Client: The target is the SIS domain of glutamine--fructose-6-phosphate aminotransferase [isomerizing] from Nostoc sp.

Target sequence: LPENLYTDLEQIHIVACGTSWHAALIGKYLIEQLAGISTQVHYASEYRYAPSPLTSNTLIIGVTQSGETADTLAALAMEKERRQGKEAKYEARLLGITNRPESSLLSHLVPNIISTLAGIEIGVLATKTFTAQLMAFYALALDLAAHRQT

Starting minibinder: MKYFELSKKDRKRFAKLIKEIEKAFKKFVKKRDEIQEEMDEVYKKYDDDDDDDDDDDDEKEEEIEELKEKMREAGKDFKREIRKILKKQLNQ

Computed backbone of the complex, before any changes:
Amino acid sequence: LPENLYTDLEQIHIVACGTSWHAALIGKYLIEQLAGISTQVHYASEYRYAPSPLTSNTLIIGVTQSGETADTLAALAMEKERRQGKEAKYEARLLGITNRPESSLLSHLVPNIISTLAGIEIGVLATKTFTAQLMAFYALALDLAAHRQT
Amino acid sequence: MKYFELSKKDRKRFAKLIKEIEKAFKKFVKKRDEIQEEMDEVYKKYDDDDDDDDDDDDEKEEEIEELKEKMREAGKDFKREIRKILKKQLNQ
């Protein structure tokens, strides 16, 4: 991931819907426990219309299995738009987590995508989408923790 | 486009973690679905009523509110269980 996502990072906002929201909730706990970064999780359907106040040095993560979830894309677009033309500390740091990295909608909206298509051999069959998103969050939390130790 | 690969040590930790999380999530989903079925039965109960009596609306709203409270408790139990799992597995 680009170095500017980590520079002086103060907080993380995650937006998602459905099962991805539950994965994001666990992702918040993973990030806070492993990396010590304050993280908020929002229902995308609410956040797109009623965002939290503008924050500095914030990473915004959208989680969508398809890369085409309208509410999640709209919430990401809102964050991108409201931060345009602001001071550098308010610049949008956008990241997508998706099971379908080839999605053109998500890839045109955010510069950074974590794909959940990387193989996972853990013997879990309950829901492949949910498990893949959790692995992505676990790996992200470890990466964030490593960058904060340097 | 990027992805992360986990070390062998981290994969083993994740494997233990995910087994417990999936068990907790399945438990939550089962409870959520049971409560949703009860809500659907409440809506069906009052849909068969041809009266537009406001007293029926009050009874419907009370029953739905009780079920919404059960749904909120199920969510709280899920969050509590997840925090316990993470504290156990990530703190050694």

Consultant: All structures and binding changes here are computational predictions, not experimental observations.

Client: The first round is E22A/K87D. Binder E22 hydrogen-bonds to target T131 and rests against V124 and A126, while binder K87 grazes target Q33. Is this bad news for binding?

Consultant: Yes, predicted binding suffers badly, and no reliable complex emerges. Alanine cannot hydrogen-bond to target T131, which may matter, but the charge reversal at binder position 87 could also contribute. The starting design remains the running best.

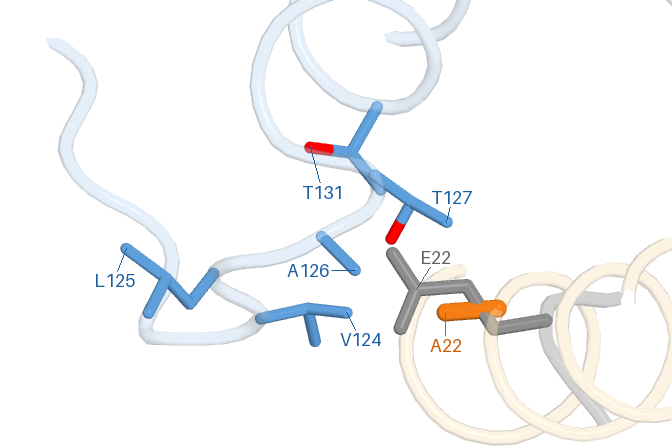
Binder E22A, with the old side chain gray, the new one orange, and target V124, L125, A126, T127 and T131 blue. Here and below, any dashes link polar atoms that lie close in one sampled model; the text goes by what most predictions agree on, which may be fewer bonds.

Client: Binder F25 touches target T19, H22 and F130, and binder F28 also meets that histidine. Would you tag F25I/F28L as better, worse or a tie?

Consultant: Worse by a wide predicted margin, with no dependable placement, so it is dropped. The smaller aliphatic side chains may cover the target's H22 and F130 less well than flat rings do.

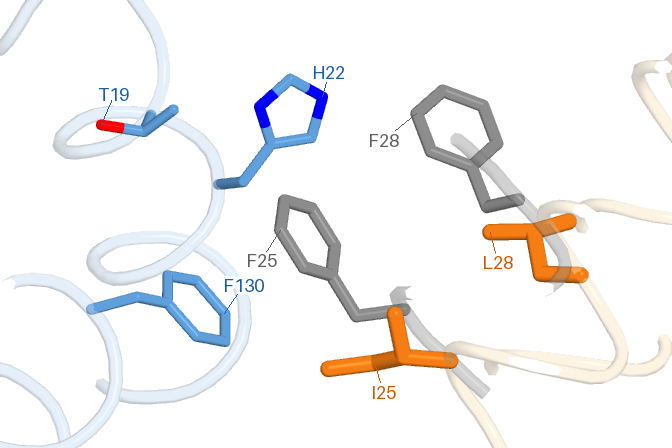
Binder F25I/F28L beside target T19, H22 and F130.

Client: Binder F78 contacts target H22, and binder R83 lies against target Y29 and hydrogen-bonds to it. How would binding shift with F78A/R83E?

Consultant: It would likely weaken sharply, and the binder's position becomes uncertain. Losing a ring and replacing a hydrogen-bond donor with an acid could each loosen the binder's second helix. The running best stands.

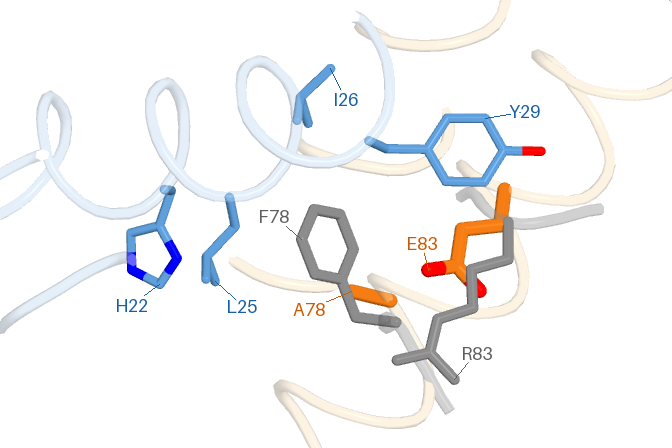
Binder F78A/R83E with target H22, L25, I26 and Y29.

Client: F25S/F78M replaces two binder rings that meet target H22, the first also touching T19 and F130. Is that bad news?

Consultant: Yes, modelled binding falls steeply, without a trustworthy complex, so neither is kept. Serine is small and polar, and methionine is flexible, so both may fit poorly around the target histidine.

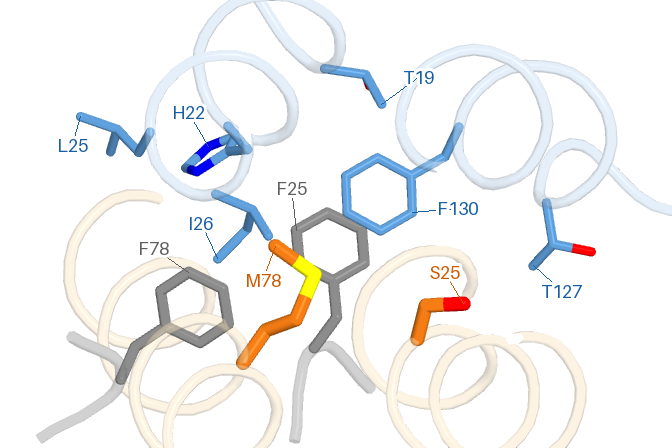
Binder F25S/F78M near target T19, H22, L25, I26 and F130.

Client: Next is D10Q/R13I/L17M/E22N. Binder D10 touches target L142, binder R13 and L17 graze target Y138, and L17 also brushes target L30. Binder E22 meets target V124, A126 and T131. Better, worse or tie?

Consultant: Better, as predicted, and this becomes the running best. Binder Q10 keeps target L142 and gains a backbone hydrogen bond with Y138. Binder M17 settles against target L30 and Y138, while I13 still only grazes that tyrosine. Binder N22 just brushes target F130 and T131.

Elsewhere, binder L86 gains target L30, though some contacts disappear, including the backbone bond between binder K2 and target I113. A closer fit around target Y138 and L30 plausibly outweighs those losses, but no single substitution can take the credit.

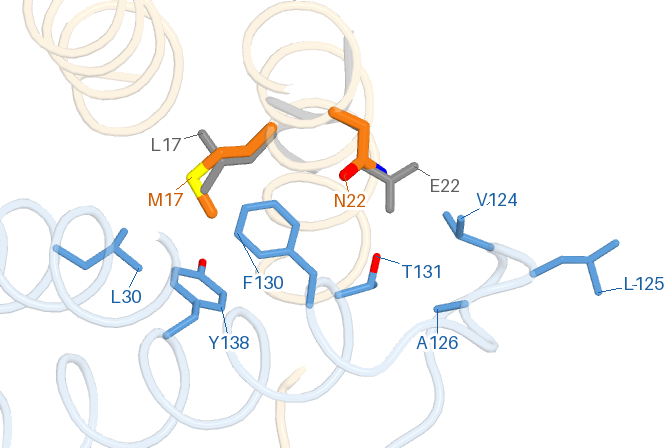
Binder E22N/L17M with target L30, V124, A126, F130, T131 and Y138.

Client: In that design, binder Y3 touches target T116 and hydrogen-bonds to its backbone, and binder L6 sits on target Y138 and A139. How would binding shift with Y3L/L6F?

Consultant: It would probably strengthen, and both join the running best. Binder L3 lies against target I114, A139 and D143, while binder F6 spans target M135, Y138, A139 and L142. Binder F4 trades target L1 for A118, G119 and M135, and binder F14 loses target T131. The binder's N-terminal loop seems to reseat itself to cover this largely nonpolar patch more fully.

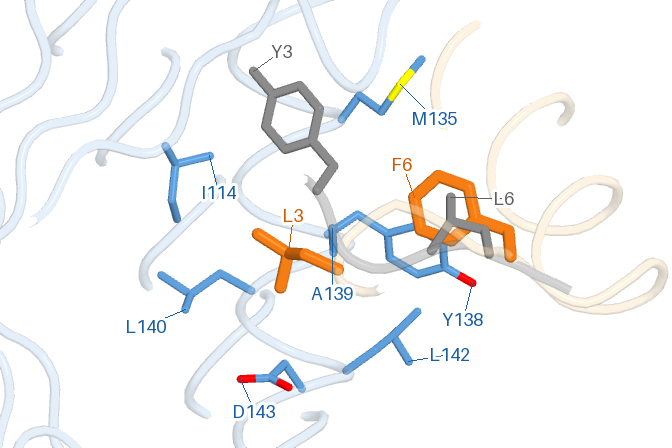
Binder Y3L/L6F with target I114, M135, Y138, A139, L142 and D143.

Client: Now F14Y/I18K/N22L/Q92N. Binder F14 contacts target L134, M135 and Y138, and binder I18 contacts target T131 and L134. In the running best, binder N22 hydrogen-bonds to target T131, and binder Q92 to the backbone of target Q33. Frankly, is this bad news?

Consultant: Yes, computed binding suffers greatly, with no credible arrangement, and the set is discarded. Placing a hydroxyl and a charge against nonpolar surface is probably costly, and leucine cannot keep the hydrogen bond to target T131. Their separate effects are unknown.

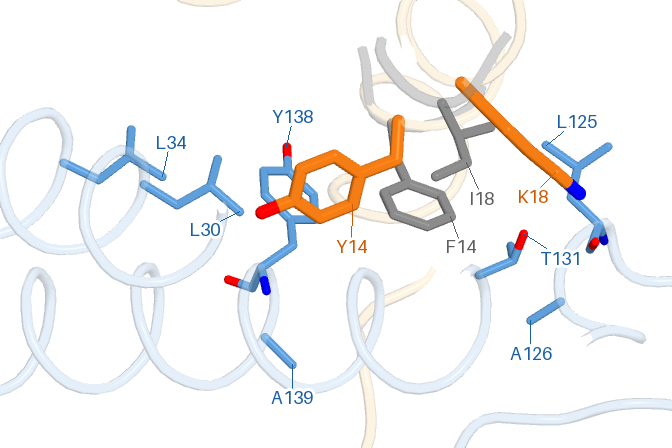
Binder F14Y/I18K laid onto the earlier design's pose, near target L30, L34, T131 and Y138.

Client: Binder F4 nestles among target I114, A118, G119, M135, A136 and A139. Binder F6 and F14 share target M135 and Y138, and binder F28 meets target H22. Which tag fits F4M/F6Y/F14I/F28L: better, worse or tie?

Consultant: Worse, heavily so in the prediction, and the binder has no clear placement. Removing three rings and making another more polar probably disrupts the hydrophobic fit. The running best is unchanged.

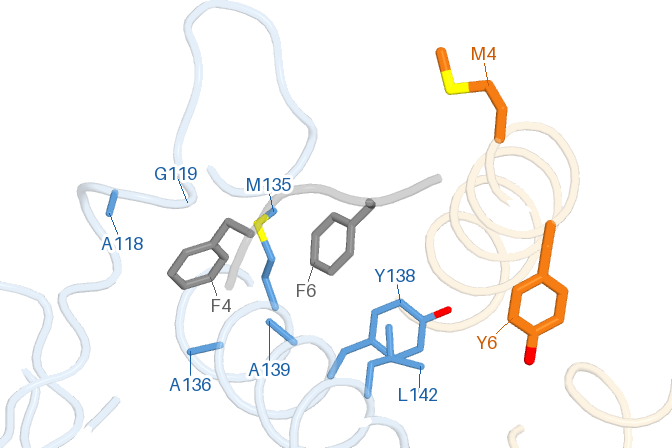
Binder F4M/F6Y laid onto the earlier design's pose, near target A118, G119, M135, Y138 and L142.

Client: Neither binder S7, in a loop, nor binder D33, in the first helix, has lasting contact with the target. How would binding shift with S7T/D33N?

Consultant: It would probably not shift. The new side chains do not engage the target either, which may explain the tolerance. They are not carried forward.

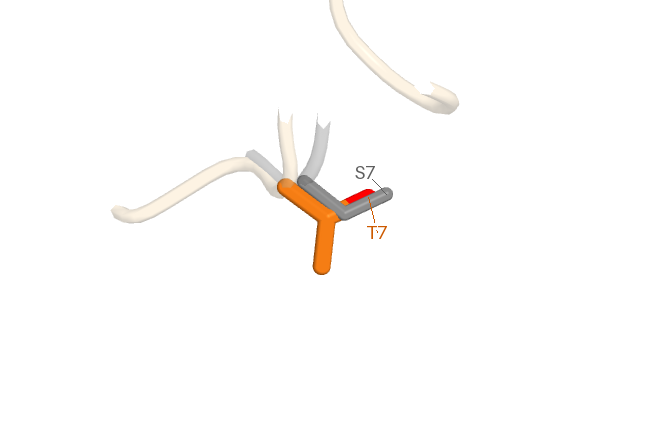
Binder S7T, with no target residue close enough to be drawn.

Client: Binder F28 touches target H22, while binder D51 sits in a loop without a stable target contact. Is F28Y/D51P bad news?

Consultant: No, the prediction is neutral, so the running best stays. Binder Y28 still meets target H22, and binder P51 remains uninvolved. Tyrosine preserves the ring, and there appears to be room for its hydroxyl.

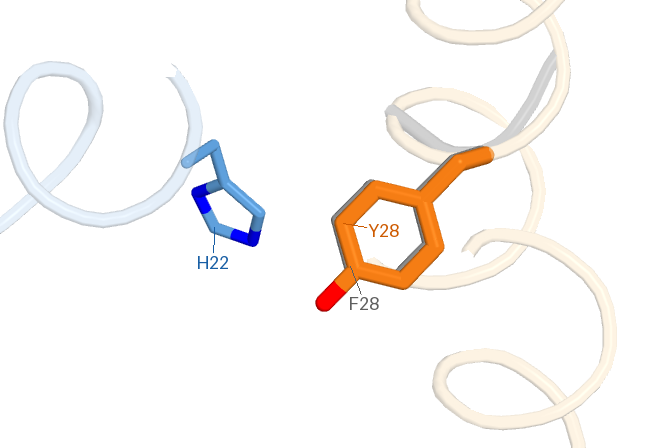
Binder F28Y beside target H22.

Client: Binder F78 now rests on target H22 and L25, and binder L86 on target Y29 and L30. Is F78P/L86F better, worse or a tie?

Consultant: Far worse in the model, with no reliable complex, so it is set aside. Proline removes the aromatic ring and may distort the binder's second helix, while phenylalanine could be too bulky at position 86.

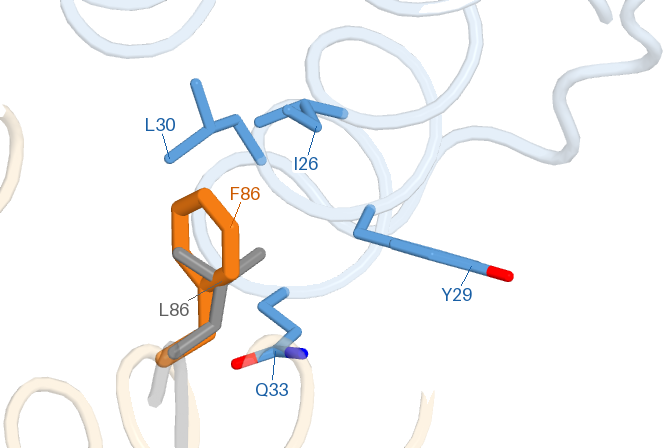
Binder L86F laid onto the earlier design's pose, near target I26, Y29, L30 and Q33.

Client: Binder L3 touches target I114, A139 and D143, binder I21 touches target I26 and F130, and binder L90 touches target Q33 and L34. Binder R11 has no regular partner. How would binding shift with L3A/R11I/I21L/L90V?

Consultant: It would likely weaken a great deal, and no convincing placement remains. Shortening two leucines may leave gaps, and position 21 may be sensitive to branching, but the causes cannot be separated. None is kept.

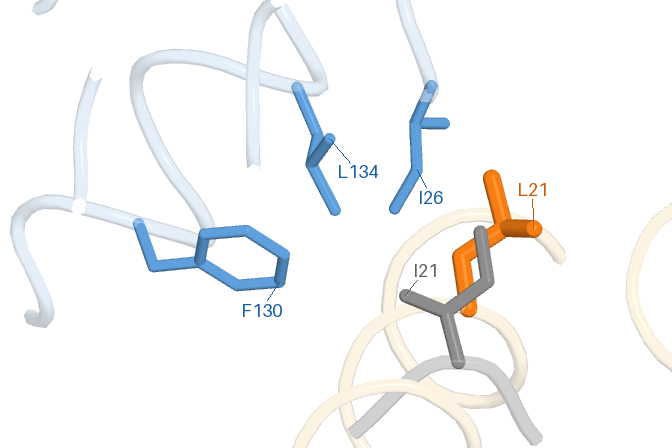
Binder I21L with target I26, F130 and L134.

Client: F25V/L86M changes the binder's ring on target T19, H22 and F130, and its leucine on target Y29 and L30. Is that bad news?

Consultant: Yes, expected binding drops sharply and the complex is uncertain, so the running best holds. Each variant lacking binder F25 has fared very poorly, suggesting that its ring matters, although each also carries a second substitution.

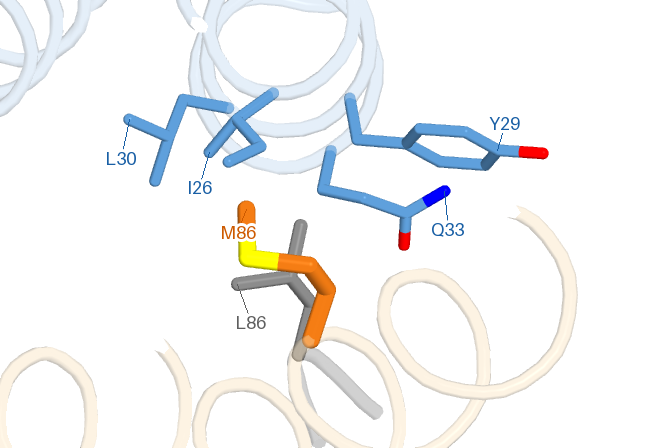
Binder L86M with target I26, Y29, L30 and Q33.

Client: Consider Q10K/R83Q/L86V/K87P. Binder Q10 contacts target Y138 and L142, binder R83 hydrogen-bonds to target Y29, binder L86 meets target Y29 and L30, and binder K87 skims target Q33. Better, worse or tie?

Consultant: Worse in the prediction, so it is not adopted. Yet those contacts persist, hydrogen bonds included, while binder P87 leans on target Q33 and binder L90 gains target L30. The contacts do not explain the decline. Helix strain from proline is one possibility.

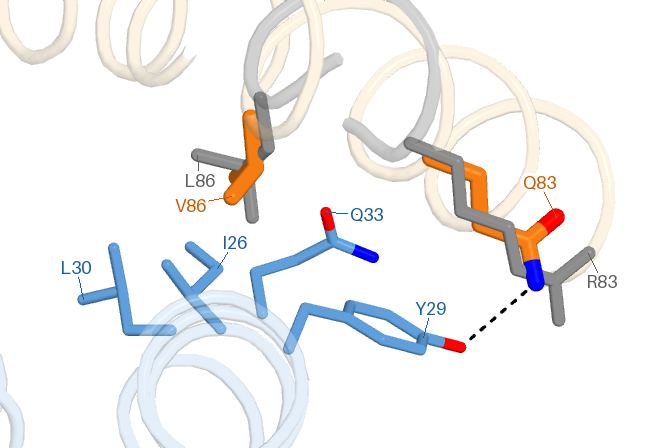
Binder L86V/R83Q with target I26, Y29, L30 and Q33.

Client: Binder F14 lies against target L134, M135 and Y138, and binder F28 against target H22. How would binding shift with F14M/F28Y?

Consultant: It would likely weaken, leaving the running best in place. Binder Y28 keeps target H22, but binder M14 loses target L134. Binder F4 also loses target G119, M135 and A136, though binder I18 picks up that methionine. Since F28Y ties when paired with D51P, F14M is the likelier cause, perhaps because the ring helps seat the neighbouring loop.

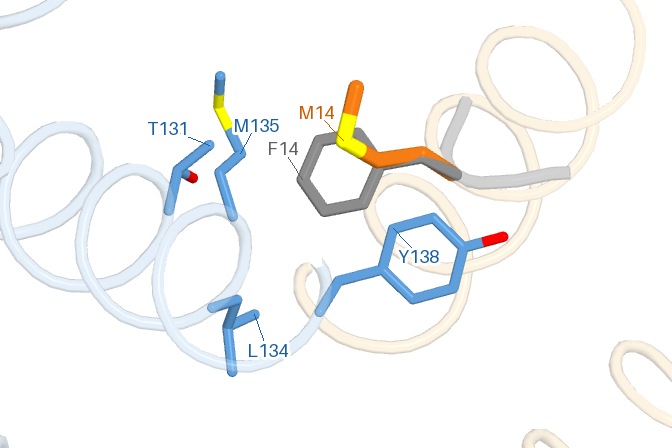
Binder F14M with target T131, L134, M135 and Y138.

Client: Which design comes out best overall?

Consultant: The one from round six, which carries Y3L/L6F/D10Q/R13I/L17M/E22N. It has a confidently modelled interface and is predicted to bind better than the start.

Its sequence: MKLFEFSKKQRKIFAKMIKEINKAFKKFVKKRDEIQEEMDEVYKKYDDDDDDDDDDDDEKEEEIEELKEKMREAGKDFKREIRKILKKQLNQ

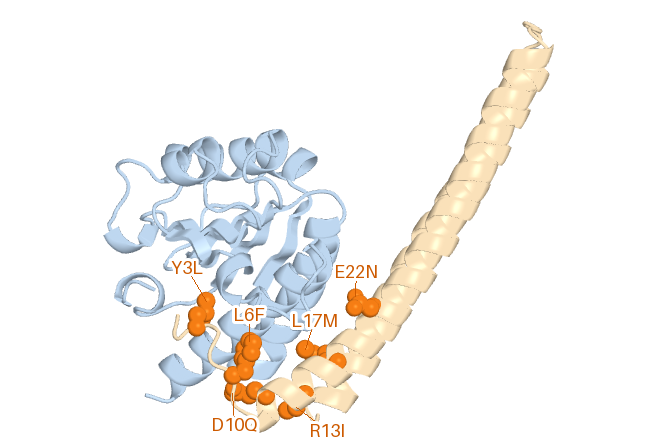
The final complex, with the target pale blue, the binder pale orange and side chains that differ from the start as orange spheres.

Client: What does this target want from a binder?

Consultant: The predictions favor broad hydrophobic coverage, though substitutions come in groups, so individual preferences are inferences. Binder L3, F4, F6 and F14 supply a leucine and three rings for target I114 and the helix bearing M135, Y138 and A139. Nonpolar binder M17, I18 and I21 continue across target L30, L134, I26 and F130. Target H22 appears to prefer aromatic neighbours at binder positions 25, 28 and 78, with tyrosine tolerated at 28. Aliphatic binder I82, L86 and L90 follow the target helix from I26 to L34.

The favored design also has polar residues making hydrogen bonds: binder Q10, N22, R83 and Q92 pair with target Y138, T131, Y29 and Q33, respectively.

The predictions argue against removing the interface rings, shortening the contacting leucines, putting charge at binder position 18, making position 22 nonpolar or placing proline in the second helix.